The target was the HicB-like antitoxin of toxin-antitoxin system domain-containing protein from Actinomycetes.

Target sequence: MGRKAKGDRHTIFTSMPTEAAQIVKAEASKLGCYIGDYIGWVVCDHFNVPAEVPLGEVTDHPEPAPTADGRVKYRAMIPREAADRVIPEAERRGNSLGDYVAKILCDRFGVPFEPRVKKKALRAWQMAGEAREQLPMTG

Starting nanobody (VHH), numbered sequentially along the chain: QLQLVESGGGLVQAGGSMRLSCAASGSISFDIMGWHRQAPGKQRELVAAILGRVTGMDDSVKGRFTISRDNTKNTVYLQMNSLKVEDTAVYYCARSRPGGGISFDYWGQGTQVTVSS

In silico complex, binder last:
Amino acid sequence: MGRKAKGDRHTIFTSMPTEAAQIVKAEASKLGCYIGDYIGWVVCDHFNVPAEVPLGEVTDHPEPAPTADGRVKYRAMIPREAADRVIPEAERRGNSLGDYVAKILCDRFGVPFEPRVKKKALRAWQMAGEAREQLPMTG
Amino acid sequence: QLQLVESGGGLVQAGGSMRLSCAASGSISFDIMGWHRQAPGKQRELVAAILGRVTGMDDSVKGRFTISRDNTKNTVYLQMNSLKVEDTAVYYCARSRPGGGISFDYWGQGTQVTVSS
Repeated sequence: MGRKAKGDRHTIFTSMPTEAAQIVKAEASKLGCYIGDYIGWVVCDHFNVPAEVPLGEVTDHPEPAPTADGRVKYRAMIPREAADRVIPEAERRGNSLGDYVAKILCDRFGVPFEPRVKKKALRAWQMAGEAREQLPMTG
Repeated sequence: QLQLVESGGGLVQAGGSMRLSCAASGSISFDIMGWHRQAPGKQRELVAAILGRVTGMDDSVKGRFTISRDNTKNTVYLQMNSLKVEDTAVYYCARSRPGGGISFDYWGQGTQVTVSS
């Protein structure tokens, strides 16, 4: 039995609204690919990173199963080149990687989605604002 | 309505190469474009797809076929190398919009590829 070559990949978990998850299921079904590979396809396209995805191997895709927050979790694998672009952008926005990937998909599909801003980023912005209010007048 | 016209098919010996073209009557820049094939007595199958710079390939053609596009010409290509008799089929170009229905919604008329041993 042959071993499938994956290349240098980065695994992410993303959580998206049920509406977006239904579209992801439909698109993956259309291509006959794994849902995680489809998500990787979209991320690579977003950053203009070339990639190749296996097609025609999957004919049955599960119905989205939302958690209590109404979101569906997926695992995706993306090439290193795409990870090198998506990770810094998520950090710049103050988002988790998973929320930023969900935003990419939702924007593409026209599904409303607001990524959460991490507490660390919020606190940093608050401290910067407090520092500005206390600008020194003395030497 | 979008129209897709395939060309480039014909007879080729096993081990040979052939390039198929799919000319679209309008922009396909944001579409998933796919090449399907249907061999005699078989179901139509997706063999390659492209969205932007990201491609997908069926295992049966991986390493032998390359899909590409030229958006300035609204054209998608399928370069077929190391052809095998099993590649004999009618090849169809098709379009699917991201977020659209489950199936490809526009199809060309097909072009015959015959690989002789």

All structures and effects on binding described here were computed by prediction, not measured in a laboratory.

## Step 1: R53E

Predicted engagement of the target waned sharply with R53E in CDR2. The arginine had hydrogen-bonded to the backbone of target N48 and rested against N48 and P50, whereas the variant could not be placed reliably. A shorter, acidic side chain probably could not reproduce these loop contacts. The starting design remained the current lead.

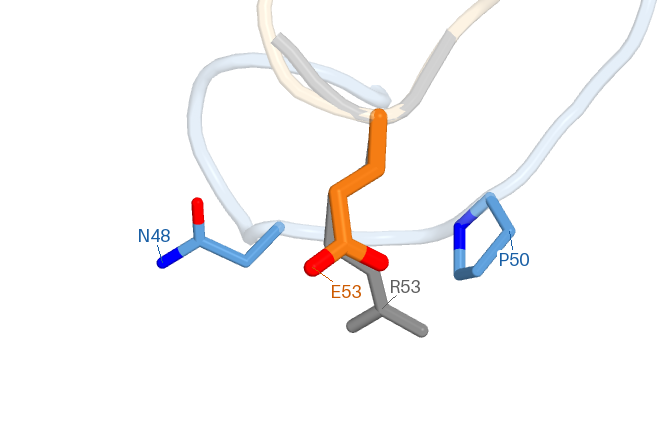
R53E beside target N48 and P50, with the old side chain in gray, the new one in orange and target residues in blue. These views use one predicted model apiece and draw its polar contacts as dashes; the discussion ignores those that don't recur across predictions.

## Step 2: R97I

The CDR3 replacement R97I registered a large rise in predicted affinity. Both side chains only grazed target E27 and K30, so the effect appeared indirect. Binder D105 gained a salt bridge to target K30, binder S96 exchanged packing against K30 for a hydrogen bond to E27, and binder A49 met target W41. Removing a positive charge near K30 may have favored this arrangement. R97I was carried forward.

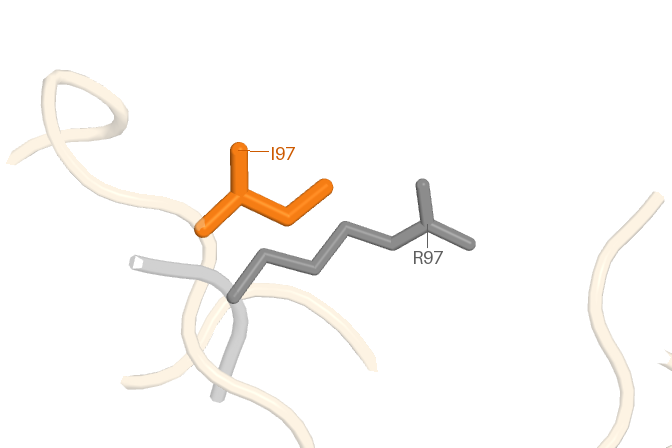
R97I, with no target residue near enough to be drawn.

## Step 3: I97T

For I97T, modelled binding was lower than for the current lead. Threonine stayed equally peripheral to target E27 and K30, but the salt bridge from binder D105 to K30 disappeared. Because threonine is also uncharged, charge alone could not explain the preference for isoleucine, whose larger nonpolar side chain may have helped shape CDR3. I97 was retained.

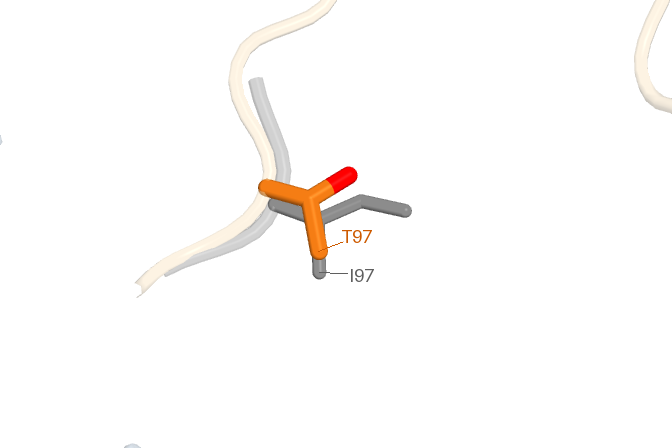
I97T, with no target residue within drawing distance.

## Step 4: G56Y

Relative to the current lead, predicted affinity decreased greatly following G56Y in CDR2. The glycine had lightly contacted target W41, V53 and L55, and the variant yielded no dependable binding mode. The site probably lacked room for an aromatic ring, and the replacement was dropped.

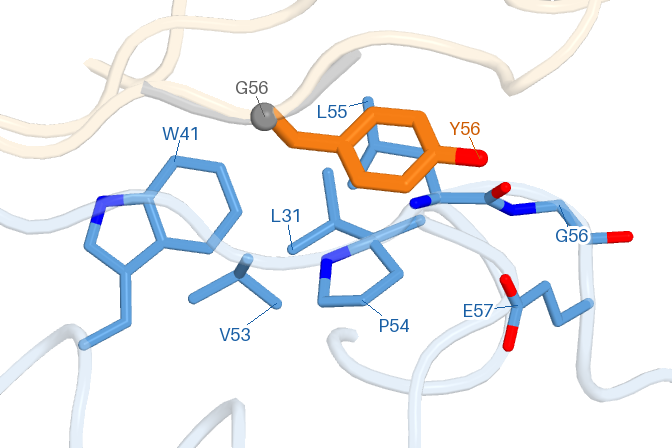
G56Y laid onto the earlier design's pose, with target L31, W41, V53 and L55 among the residues drawn.

## Step 5: I102Y

I102Y in CDR3 was predicted to improve binding. Isoleucine had only brushed target K30, whereas tyrosine lay against K25, A26 and S29 of the same helix and hydrogen-bonded to K25. A broad ring with a polar tip plausibly suited this partly polar surface. Elsewhere, target W41 lost its packing with binder A49 but gained packing with binder I32 and a hydrogen bond to the backbone of binder T55. The variant became the current lead.

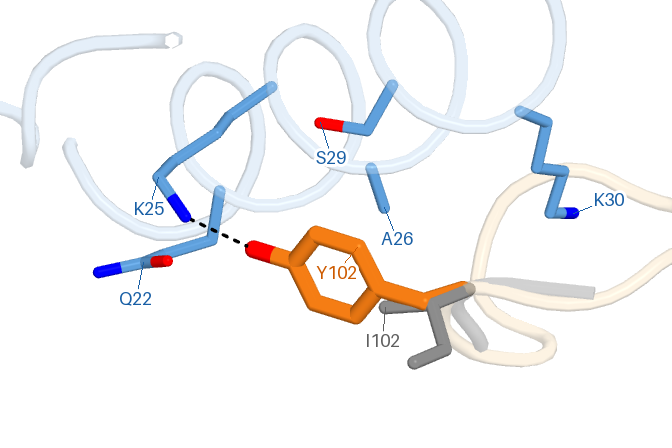
I102Y with target Q22, K25, A26, S29 and K30.

## Step 6: M57Y

Next to the current lead, the M57Y variant bound better in the prediction. This CDR2 position kept its backbone hydrogen bonds to target V53 and L55, and the tyrosine added packing against target E52. Binder framework residue K62 also formed a salt bridge with E52, suggesting that the ring helped position the glutamate. M57Y was carried forward.

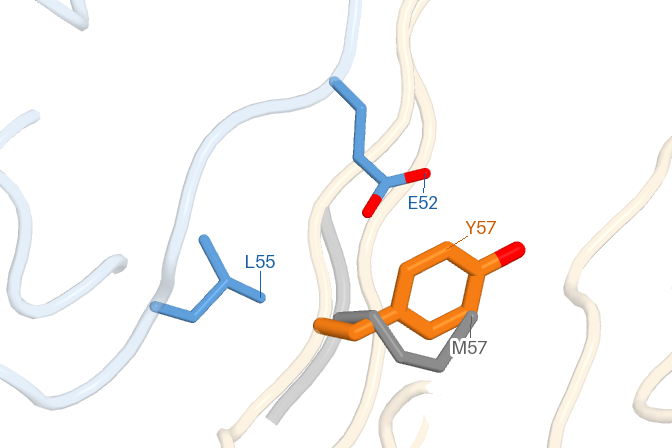
M57Y with target E52 and L55.

## Step 7: G56A

Computed engagement of the target fell steeply with G56A. Alanine pressed against target W41, V53 and L55, which glycine had scarcely reached. However, binder Y57 lost its backbone hydrogen bonds to V53 and L55, and binder T55 lost its bond to W41. Even a methyl group appeared to wedge the paired backbones apart, so glycine was kept.

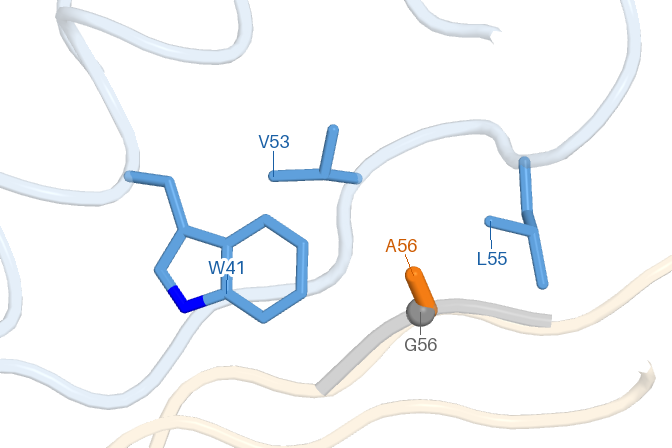
G56A with target W41, V53 and L55.

## Step 8: V54L

The CDR2 replacement V54L registered a large drop in predicted affinity. Like valine, leucine sat against target W41, C44, D45 and A51, but the backbone of neighboring binder T55 no longer bonded to W41. The longer side chain may have fitted only by displacing the binder backbone. The current lead was unchanged.

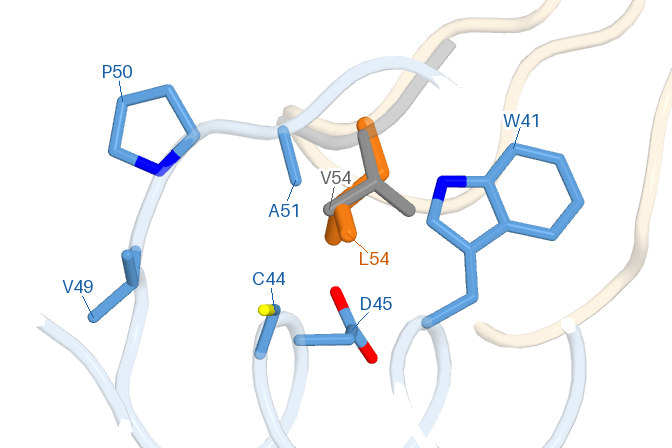
V54L with target W41, C44, D45, V49, P50 and A51.

## Step 9: G56Y

For G56Y, now in a design carrying Y102 and Y57, expected binding was far lower than for the current lead. Glycine's light contacts with target W41, V53 and L55 again gave way to an uncertain placement. The intervening replacements had apparently not relieved the crowding, and the variant was set aside.

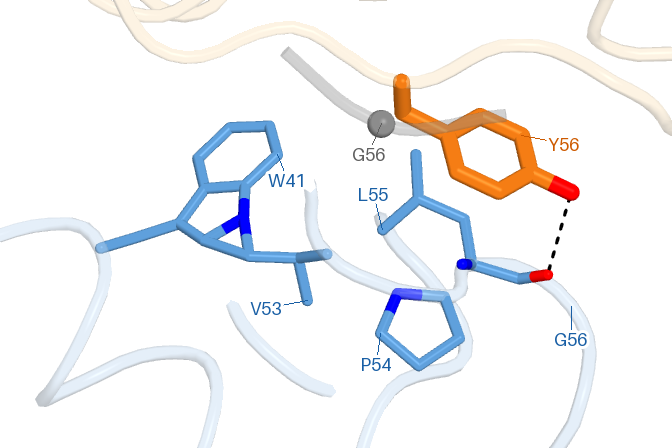
Binder replacement G56Y with target W41, V53, P54, L55 and G56.

## Step 10: D58M

Predicted affinity was roughly maintained following D58M in CDR2. Aspartate had made marginal contact with target L55 and target G56, and methionine merely skimmed L55. Neither the charge nor the added nonpolar surface seemed to matter much at this fringe of the interface. The current lead kept D58.

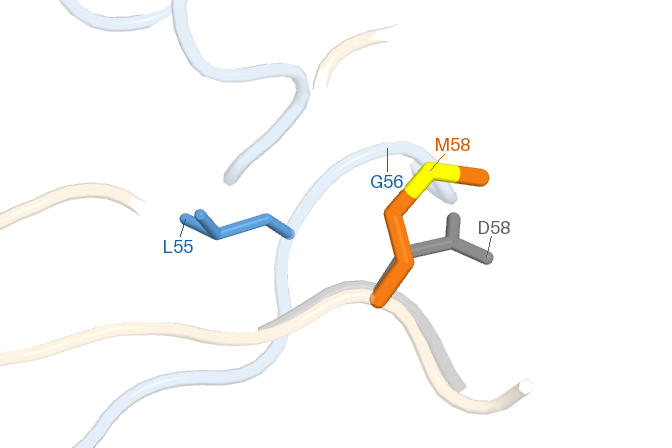
D58M with target residues L55 and G56.

## Step 11: G56S

G56S greatly weakened modelled binding. Unlike glycine, serine packed against target W41 and L55 and hydrogen-bonded to the backbone of V53 and L55. As with alanine, though, the backbone bonds from binder Y57 to V53 and L55 and from binder T55 to W41 were lost. The new bonds seemed a poor substitute for direct backbone pairing, and serine was not adopted.

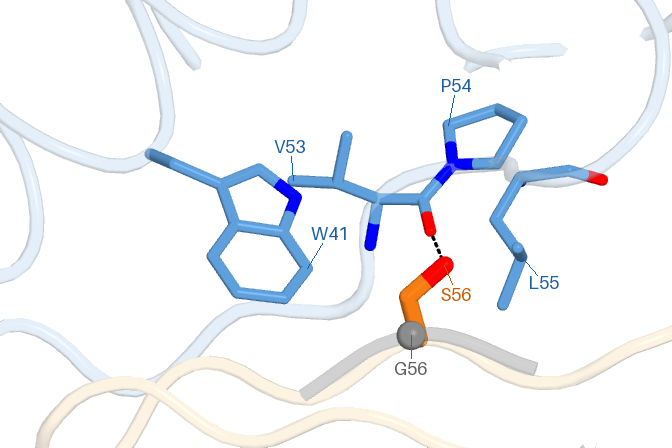
G56S with target W41, V53, P54 and L55.

## Step 12: V54K

Compared with the current lead, the V54K variant was predicted to bind far worse. Valine had nestled among target W41, C44, D45 and A51, while lysine produced no reliable complex. Despite the nearby acidic D45, this site probably could not bury a long, charged side chain. Valine was retained.

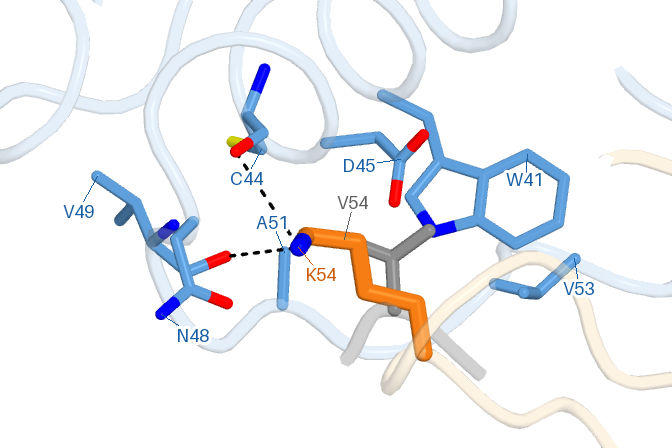
V54K with target residues including W41, C44, D45 and A51.

## Step 13: V54W

Predicted engagement by the V54W variant declined severely. No trustworthy arrangement replaced valine's packing against target W41, C44, D45 and A51. Together with the leucine result, this suggested that a nonpolar side chain also had to be compact to fit here. The current lead stood.

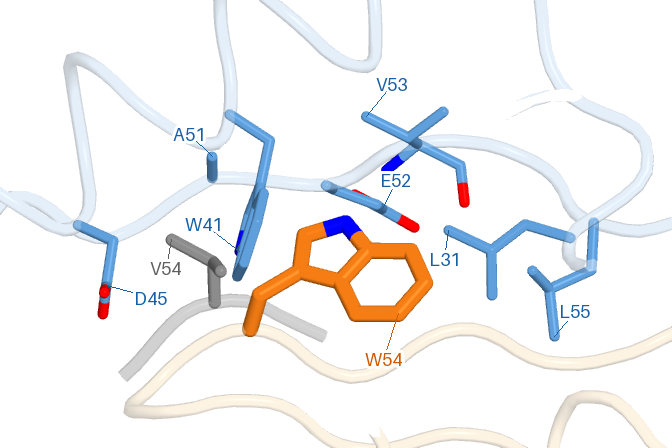
V54W with target residues including L31, W41, D45, A51 and V53.

## Step 14: A49W

The CDR2 replacement A49W sent computed affinity far down. Alanine had lain just within reach of target L31, W41 and L55, and with tryptophan the binder's position became uncertain. Although these neighbors were hydrophobic, the space beside them was probably too small for an indole ring. A49 was kept.

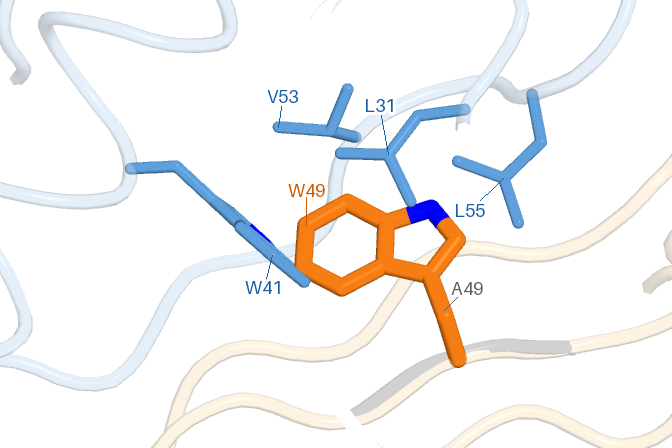
A49W laid onto the earlier design's pose, with target L31, W41, V53 and L55.

## Step 15: Y102L

For Y102L, predicted binding was much lower. Tyrosine had covered target K25, A26 and S29 and hydrogen-bonded to K25, whereas the leucine variant had no well-defined placement. Loss of the ring and hydroxyl probably contributed, but the contacts did not explain why isoleucine had earlier supported a defined complex when leucine did not. Y102 was retained.

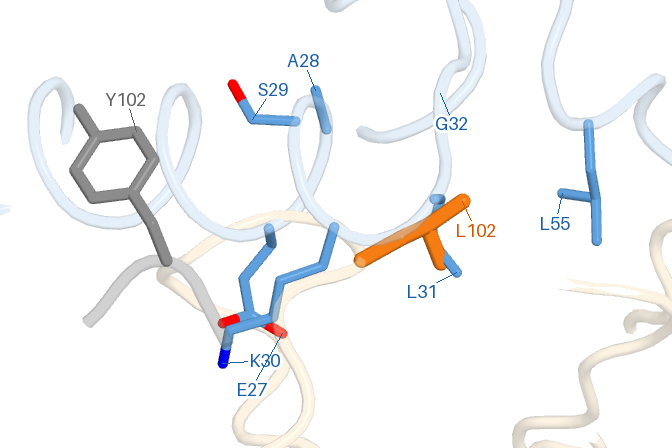
Y102L laid onto the earlier design's pose, with target E27 through G32 and L55.

## Step 16: G56V

With the current lead as reference, modelled affinity decreased sharply following G56V. Where glycine had fitted beside target W41, V53 and L55, valine gave no credible bound structure and was rejected. Alanine, serine and tyrosine had all fared poorly too, consistent with a site that had no room for a side chain.

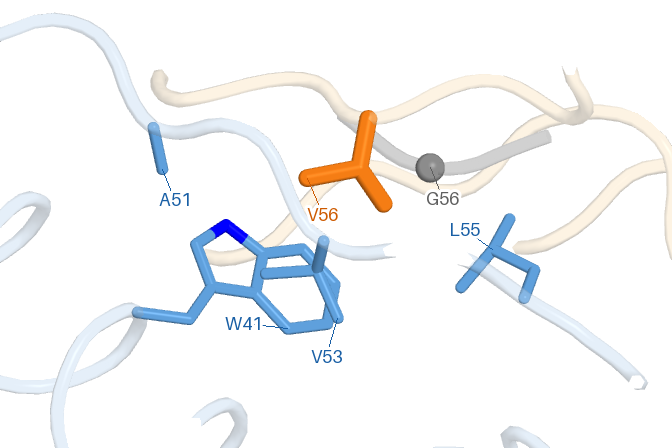
G56V with target W41, A51, V53 and L55.

## Overall result and target preferences

The best design carried R97I, M57Y and I102Y. It was predicted to bind far better than the starting nanobody, and its interface was modelled with confidence.

Final sequence: QLQLVESGGGLVQAGGSMRLSCAASGSISFDIMGWHRQAPGKQRELVAAILGRVTGYDDSVKGRFTISRDNTKNTVYLQMNSLKVEDTAVYYCARSIPGGGYSFDYWGQGTQVTVSS

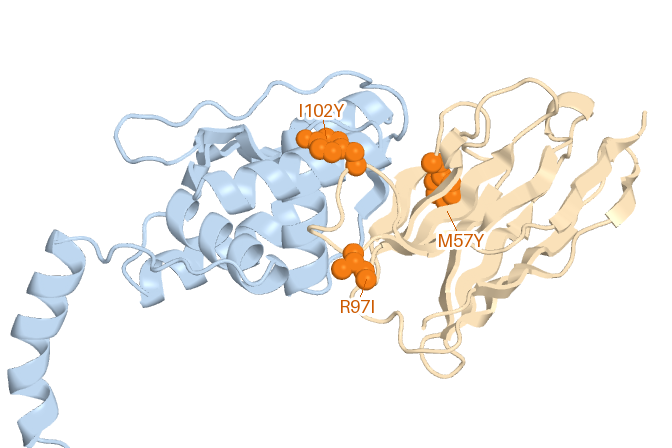
The whole final complex, with the target in pale blue, the binder in pale orange and side chains that differ from the start as orange spheres.

The predictions favored a CDR2 that paired closely with the target backbone, through binder T55 to target A51 and V53 and through binder Y57 to target V53 and L55. This went with glycine at binder position 56, a compact valine at 54 and a small alanine at 49. Binder I32, L46 and L51, which were not varied, covered the hydrophobic patch of target L31, W41 and L55. At the edges, binder R53 reached the backbone of target N48, while binder Y57 and K62 engaged target E52.

In CDR3, the predictions favored tyrosine at 102 against the target helix and isoleucine at 97, which appeared to help binder S96 and D105 make polar contacts around target E27 and K30. They disfavored every side chain tried at binder position 56, larger residues at 54, tryptophan at 49, glutamate at 53, arginine or threonine at 97 and aliphatic residues at 102. Added packing did not pay where it came with the loss of backbone hydrogen bonds.